Designing an antibody Fv against ribosomal silencing factor RsfS

Target, RsfS from unclassified Candidatus Melainabacteria: MGLNDLDFAFIAANAANEKKGENILLLDVSKLTVISDYFLIVTAKSIPQIEAISKHIEETLLKLNYKMISKEGFVGSNWIVLDFGNLIVHIMSEKERNYYKLERFWSNGIIIDKKKWEKAS

Starting Fv, with heavy chain (HC) and light chain (LC) each numbered sequentially: VH: EVQLQESGPGLVQPSQSLSITCTVSGFSLTSNAIHWVRQSPGKGLEWLGVIGSKGRTAYNAAFISRLSISKDNSKSQVFFKMNSLQTNDTAIYFCVRLQFLGYSKAYWGQGTLVTVSA VL: DVLMTQTPLSLPVSLGDQASISCRSSQTVYDYFGENTLEWYLQKPGQSPKLLIYKASNRASGVPDRFSGSGSGTDFTLKISRVEAADLGVYYCFQRQIDYYTFGGGTKLEIK

Predicted structure:
Amino acid sequence: MGLNDLDFAFIAANAANEKKGENILLLDVSKLTVISDYFLIVTAKSIPQIEAISKHIEETLLKLNYKMISKEGFVGSNWIVLDFGNLIVHIMSEKERNYYKLERFWSNGIIIDKKKWEKAS
Amino acid sequence: EVQLQESGPGLVQPSQSLSITCTVSGFSLTSNAIHWVRQSPGKGLEWLGVIGSKGRTAYNAAFISRLSISKDNSKSQVFFKMNSLQTNDTAIYFCVRLQFLGYSKAYWGQGTLVTVSA
Amino acid sequence: DVLMTQTPLSLPVSLGDQASISCRSSQTVYDYFGENTLEWYLQKPGQSPKLLIYKASNRASGVPDRFSGSGSGTDFTLKISRVEAADLGVYYCFQRQIDYYTFGGGTKLEIK
Repeated sequence: MGLNDLDFAFIAANAANEKKGENILLLDVSKLTVISDYFLIVTAKSIPQIEAISKHIEETLLKLNYKMISKEGFVGSNWIVLDFGNLIVHIMSEKERNYYKLERFWSNGIIIDKKKWEKAS
Repeated sequence: EVQLQESGPGLVQPSQSLSITCTVSGFSLTSNAIHWVRQSPGKGLEWLGVIGSKGRTAYNAAFISRLSISKDNSKSQVFFKMNSLQTNDTAIYFCVRLQFLGYSKAYWGQGTLVTVSA
Repeated sequence: DVLMTQTPLSLPVSLGDQASISCRSSQTVYDYFGENTLEWYLQKPGQSPKLLIYKASNRASGVPDRFSGSGSGTDFTLKISRVEAADLGVYYCFQRQIDYYTFGGGTKLEIK
């Protein structure tokens, strides 16, 4: 009956969507690195929205016993990272997302289509 | 509290195999990667390899032909095995939890000295 | 493969001096977000390495501001503005690329 890491990634993506996260991207990175399986990348329009999305994802996953290992980025941050081990969630302003040029990772990662995750809950 | 502790043989003869067990507590191997690092007089610190939460491994190219890392999640143990030891493999061997985020935190075991001598 | 070359291998100083340690990588070190993954560690005898600097220039928690890191691309520097006895030991640079991690050869900071 247990949920796997992909299920939690889907739940996290839907939680971001519930708080109006934009440009939500879920990547399977399990063939690129041994340290994690999924990256979820979310754009937010404001610092309060970044914090709201972050809190909602964390609380949603905690209720399902999927514990966060660490968090980077605090009050006033344009970029928050939630580390759940096999799922890494990045919540960032549009400026930060465009600056860091995630093309390297995306070119070698497998994009999980929105159709697969958006209706999974 | 996060802890890692290495247990190894201490003394190994040349051409023999080395086995070290890393026992962890305070975190789960099903959500954390474990790295192996050694420190020798001749080369200082060397990264040897990593085992991820799902058991996938990556190794330093110089060691890949004689190194294997495995684990038992239920026992919270990571196993390091290196074949064909020579005297220049004398070193302190560490298992290390490097956080993906929060770069200011690295959790090192105490290290175990392995001496390779005839 | 990423090679990390530290200079000097030994750096004798007097207490109170400024010290400067160089680390050069054979290729640009970065994470998948394009940030430097360059770290500096200090190891004292009988102890595990202790993180001083991460992402080339950020001090780890509890590290005094007399330690500063700089550099980008392939060239990085650690400076200690006023060396204290507690700063003596071996300094390592360290890079973290995806699934490939490399230490520099070390620089021993010691009294003249």

All structures and binding outcomes here are computed predictions, and none comes from an experiment.

1. The first candidate carries LC Asp99Glu, in CDR-L3. The aspartate lies against a target loop, contacting Thr33 and Val34 and hydrogen bonding to Thr33 and the backbone of Val34. The candidate is a poorer predicted binder than the starting design, which remains the working design. Its placement on the target is uncertain. Glutamate keeps the charge, so its extra methylene probably carries the carboxylate beyond the reach that suits this loop.

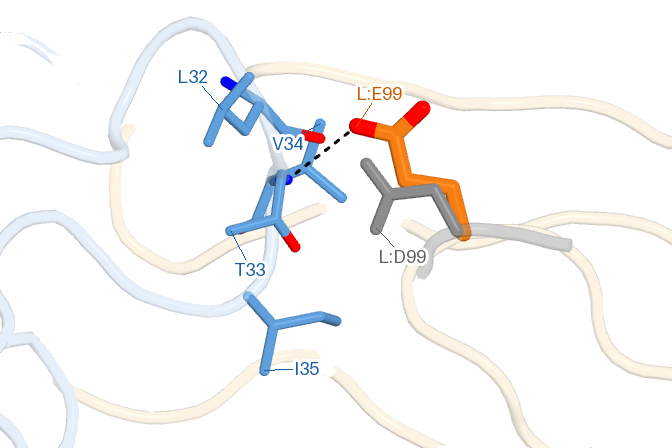
LC Asp99Glu beside target Thr33 and Val34, with the old side chain gray, the new one orange and target residues blue. The close-ups each come from a single predicted structure, whose polar contacts are dashed; only those that persist from model to model count as bonds in the text.

2. HC Leu101Val shortens a CDR-H3 side chain that rests on target Val81, in a strand. Predicted binding is essentially unchanged, and leucine stays. Valine contacts target Val81, Asp83 and Ile88, and its backbone hydrogen bonds to Ser70, while LC Tyr30 loses touch with target Arg104. These gains and losses may roughly cancel.

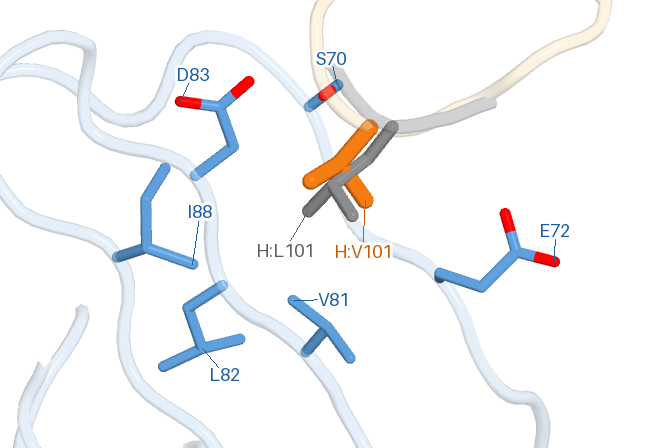
HC Leu101Val with target Ser70, Val81, Asp83 and Ile88.

3. HC Arg56Gly removes a CDR-H2 side chain that forms a salt bridge with target Asp37, hydrogen bonds to the backbone of Ser30 and Thr33, and lies against Ser30 and Val34. The change is predicted to destabilize the complex and is dropped. No reliable binding arrangement emerges. Arginine offers length, positive charge and hydrogen-bond donors together, and glycine presumably leaves this loop without an anchor.

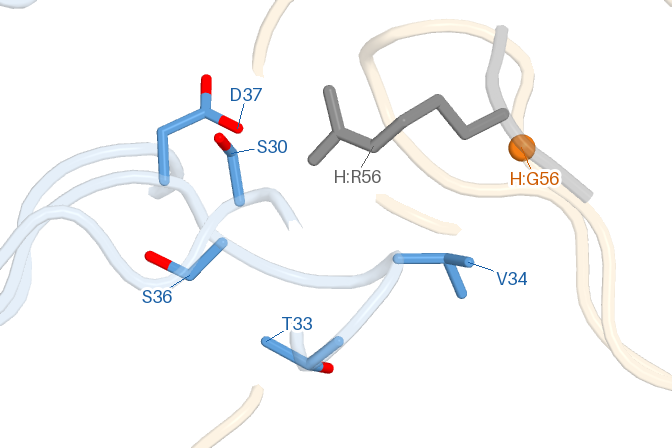
HC Arg56Gly with target Ser30, Thr33, Val34 and Asp37.

4. In CDR-L1, LC Tyr32Val replaces a ring that leans on target Phe39 and Phe105. This candidate underperforms in silico, so tyrosine is retained. The model cannot place the variant with confidence. Reduced contact with the phenylalanines may matter in this particular background, though that does not establish a general need for a ring.

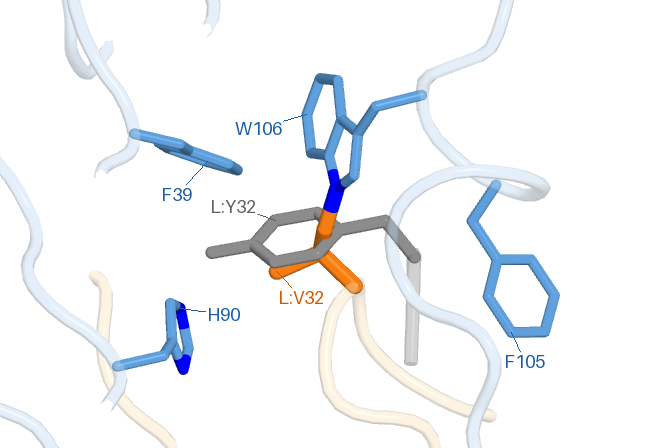
LC Tyr32Val near target Phe39 and Phe105.

5. HC Gly52Tyr and HC Ser53Gly come together in CDR-H2. Gly52 only grazes target Val34, and Ser53 hydrogen bonds to target Asn86. The pair is expected to give a far weaker binder and is discarded. How it would sit on the target is unclear. A bulky ring may find no room where glycine was, but this candidate cannot separate the two changes.

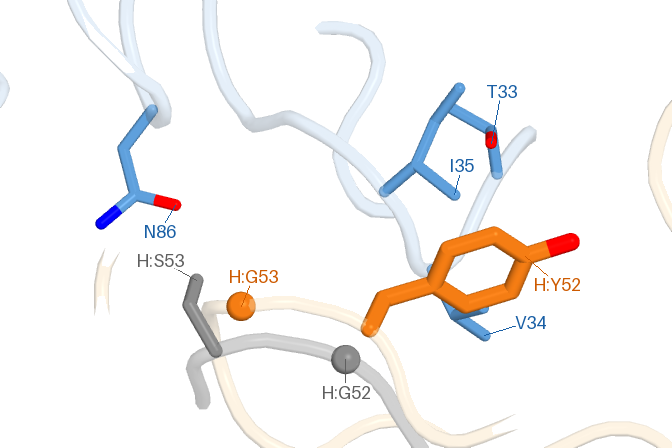
HC Gly52Tyr and Ser53Gly, laid onto the earlier design's pose, near target Val34 and Asn86.

6. HC Phe100Tyr adds a hydroxyl to a CDR-H3 ring nestled against target Ile35, Phe39 and Ile88. The result is a far better predicted binder and becomes the working design. Tyrosine keeps the Phe39 and Ile88 contacts and hydrogen bonds to target His90. Nearby, HC Gln99 reaches target Ile69 and HC Leu101 reaches Ser70 and Lys71, although LC Tyr30 and Ile98 lose contact with target Arg104 and Phe105, respectively. Tyrosine likely suits a hydrophobic patch with a polar edge, and the gain may reflect the seating of the whole loop more than the new bond alone.

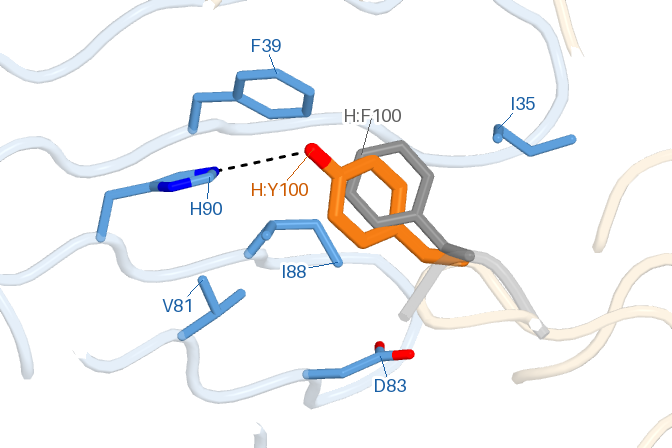
HC Phe100Tyr among target Ile35, Phe39, Ile88 and His90.

7. LC Phe33Tyr adds a hydroxyl in CDR-L1, where the ring is surrounded by target Phe39, Ile41, Trp79, His90, Met92 and Tyr100. The change is computed to be unfavorable, and phenylalanine stays. Tyrosine retains only the Trp79 and His90 contacts. HC Tyr100 also loses its bond to target His90, and HC Leu101 leaves target Ser70 and Lys71. This largely nonpolar pocket probably accommodates a hydroxyl poorly, since burying one is costly without a well-placed partner.

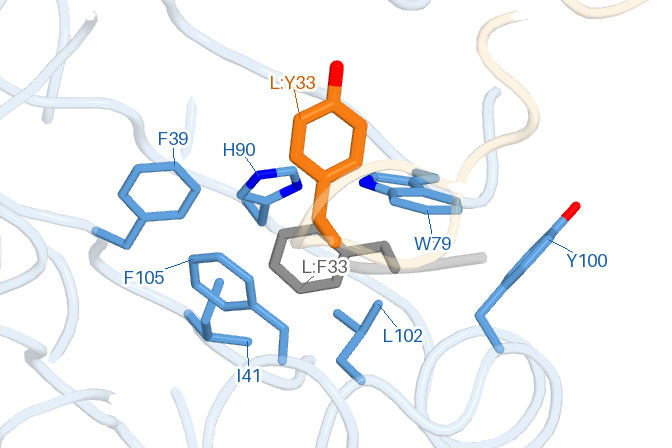
LC Phe33Tyr with target Phe39, Ile41, Trp79, His90 and Tyr100.

8. LC Glu35Arg reverses the charge of a CDR-L1 residue that touches target Trp79 and hydrogen bonds to target Tyr100. The candidate outperforms the working design in silico and replaces it. Arginine keeps the Trp79 contact and forms a salt bridge with target Glu72. LC Tyr32 gains contact with target Thr33 and a hydrogen bond to the backbone of Leu32, while LC Ile98 leaves that threonine. Removing a negative charge near Glu72 could explain the benefit, so the salt bridge need not be its source.

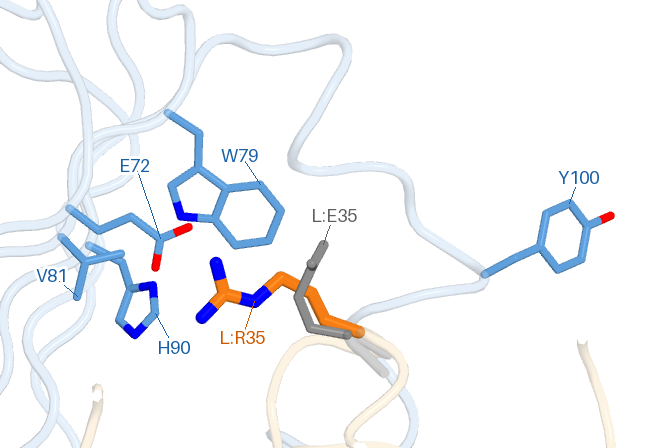
LC Glu35Arg with target Glu72, Trp79 and Tyr100.

9. HC Tyr103Pro alters a CDR-H3 residue lying against target Glu72. It is predicted to destabilize the complex greatly and is not kept. Proline makes no lasting contact with the target. HC Gln99 loses target Ile69, HC Tyr100 its bond to target His90, and HC Leu101 its contact with target Lys71. Because proline restricts the backbone and lacks an amide hydrogen, these scattered losses suggest a distorted loop.

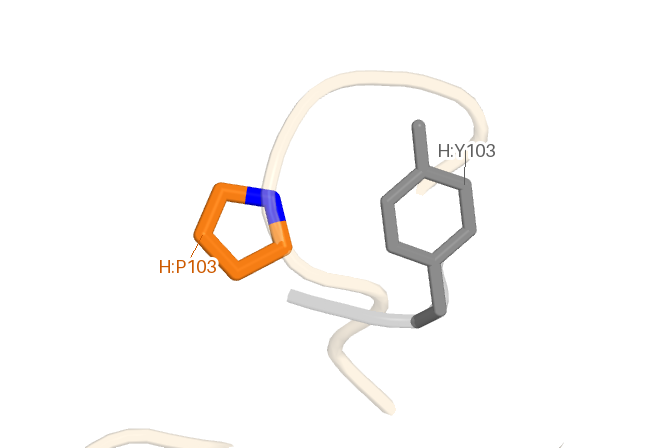
HC Tyr103Pro, with the old binder laid onto the new pose and no target residue close enough to draw.

10. HC Ser53Gly is now paired with HC Leu101Val. Ser53 hydrogen bonds to target Asn86, while Leu101 contacts target Ser70, Lys71, Glu72, Val81 and Asp83. This candidate is expected to be a stronger binder, and both changes enter the working design. Glycine just brushes target Val34 and Asn86. Valine sits on target Val81, Asp83 and Ile88, with a backbone hydrogen bond to Ser70. The bonds from HC Tyr100 to target His90 and from LC Tyr32 to target Leu32 disappear. A compact valine and a flexible glycine may let the loops settle more closely, but neither is tested alone in this background, so the credit belongs to the pair.

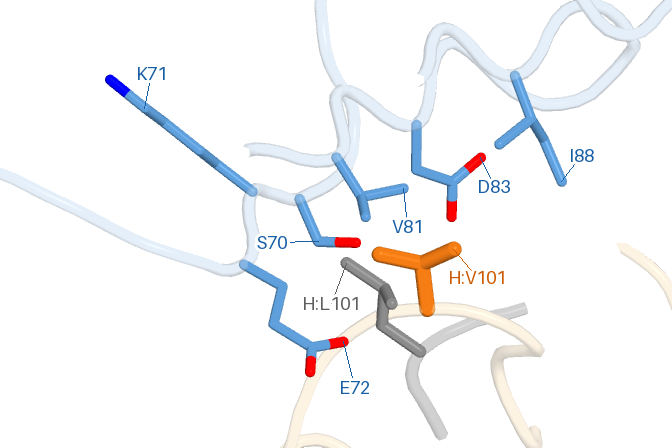
HC Leu101Val with target Ser70, Val81, Asp83 and Ile88.

11. LC Tyr32Val is tried on the updated working design, where the tyrosine touches target Leu32, Phe39 and Phe105. The change is computed to be about neutral and is not adopted. Valine contacts only Phe105, and HC Tyr100 regains its bond to target His90. The contrast with candidate 4 suggests that the intervening changes make the interface less dependent on this ring. A substitution's effect can depend on the rest of the sequence.

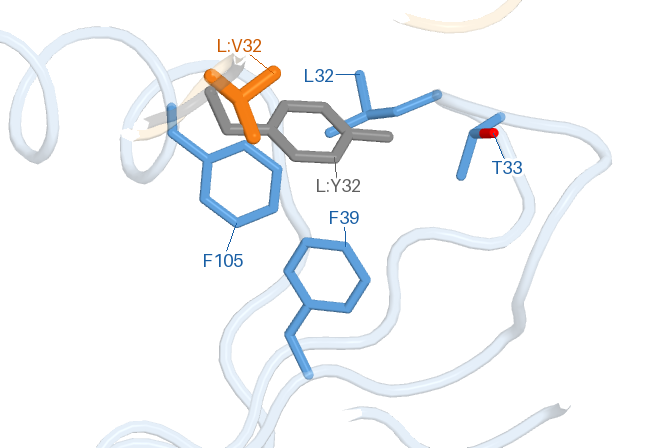
LC Tyr32Val near target Leu32, Phe39 and Phe105.

12. LC Tyr101Trp enlarges a CDR-L3 ring that makes only glancing contact with target Ile35. The candidate is a poorer predicted binder, so tyrosine remains. Tryptophan finds no consistent contact on the target. The contacts do not explain the decline, although the larger ring might fit poorly among the antibody's own loops.

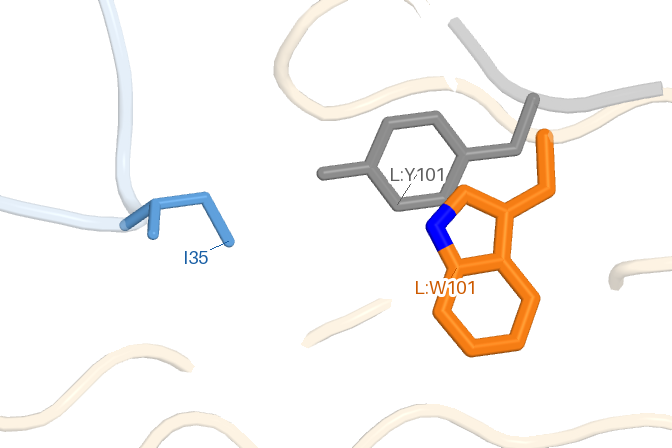
LC Tyr101Trp near target Ile35.

13. LC Tyr32His is combined with LC Ile98Leu. The tyrosine contacts target Leu32, Phe39 and Phe105, and the isoleucine, in CDR-L3, rests on target Thr33. In silico the pair performs about as well as the working design, which stays as it is. Histidine touches only Phe105, as valine does in candidate 11, and leucine keeps the Thr33 contact. Both positions appear tolerant, though opposing effects could be hidden within a pair.

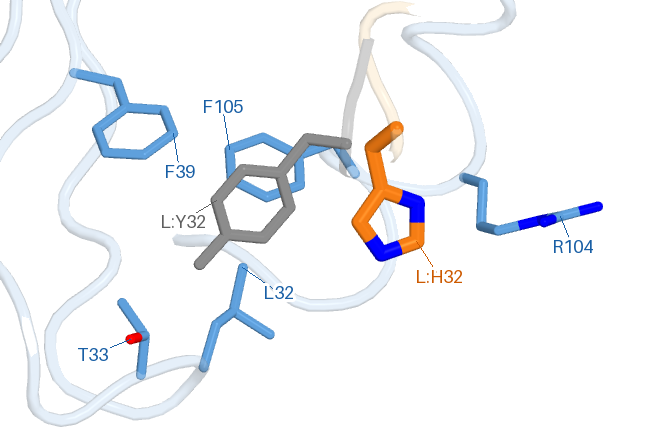
LC Tyr32His near target Leu32, Phe39 and Phe105.

14. LC Ile98Leu is tested alone, again replacing the side chain that rests on target Thr33. Expected binding strength stays about level, and isoleucine is retained. Leucine makes the same contact, while HC Tyr100 regains its bond to target His90 and HC Val50 loses target Val34. Either branching pattern seems adequate here, which also argues against large opposing effects in candidate 13.

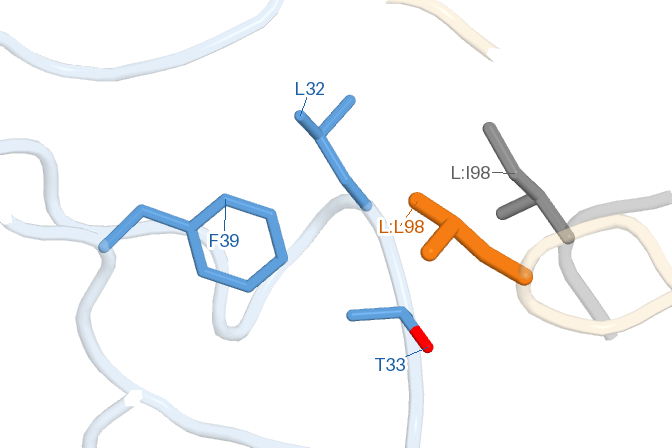
LC Ile98Leu beside target Thr33.

15. LC Arg35Ala trims the side chain that pairs with target Glu72 and touches Trp79. The complex is predicted to be about as stable as before, and arginine stays. Alanine has no persistent target contact, and the salt bridge from LC Lys55 to target Glu72 also disappears. These bridges therefore seem to add little overall, supporting the inference that candidate 8 benefits mainly from losing the glutamate.

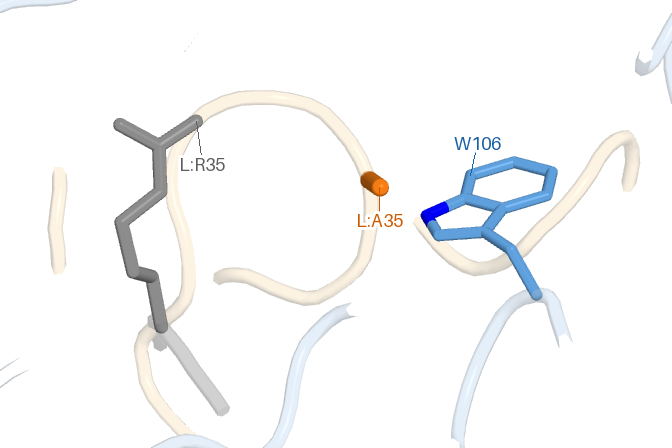
LC Arg35Ala, with the old binder laid onto the new pose and target Trp106 drawn.

The best design overall is candidate 10, which carries HC Ser53Gly, Phe100Tyr and Leu101Val with LC Glu35Arg. It is a far better predicted binder than the starting design, and its interface is modelled with confidence.

Its sequence: VH: EVQLQESGPGLVQPSQSLSITCTVSGFSLTSNAIHWVRQSPGKGLEWLGVIGGKGRTAYNAAFISRLSISKDNSKSQVFFKMNSLQTNDTAIYFCVRLQYVGYSKAYWGQGTLVTVSA VL: DVLMTQTPLSLPVSLGDQASISCRSSQTVYDYFGRNTLEWYLQKPGQSPKLLIYKASNRASGVPDRFSGSGSGTDFTLKISRVEAADLGVYYCFQRQIDYYTFGGGTKLEIK

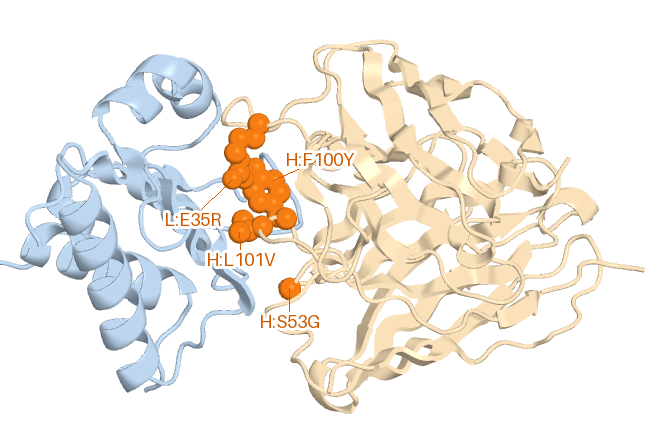
The whole final complex, with the target pale blue, the binder pale orange and the side chains that differ from the start as orange spheres.

For this target, the predictions favor aromatic rings on the hydrophobic face of the strands, each matched to its surroundings. HC 100 prefers tyrosine against target Ile35, Phe39 and Ile88, although its bond to His90 comes and goes. LC 33 prefers phenylalanine in the pocket around target Ile41 and Trp79. Valine at HC 101 covers target Val81 and Ile88, and is favored when introduced with glycine at HC 53.

Along the target loop from Ser30 to Asp37, the predictions favor polar side chains of the appropriate reach: a long arginine at HC 56 and a short aspartate at LC 99. HC Lys54 also pairs with target Asp5 and Asp37, though its contribution is untested. Near target Glu72, LC 35 does about equally well with arginine or alanine, and the acidic glutamate is disfavored. In the best design, LC 32 and LC 98 tolerate the alternatives tried.

The predictions argue against removing the HC 56 side chain, lengthening LC 99, adding a hydroxyl at LC 33, enlarging LC 101 to tryptophan, placing proline at HC 103, or combining tyrosine at HC 52 with glycine at HC 53.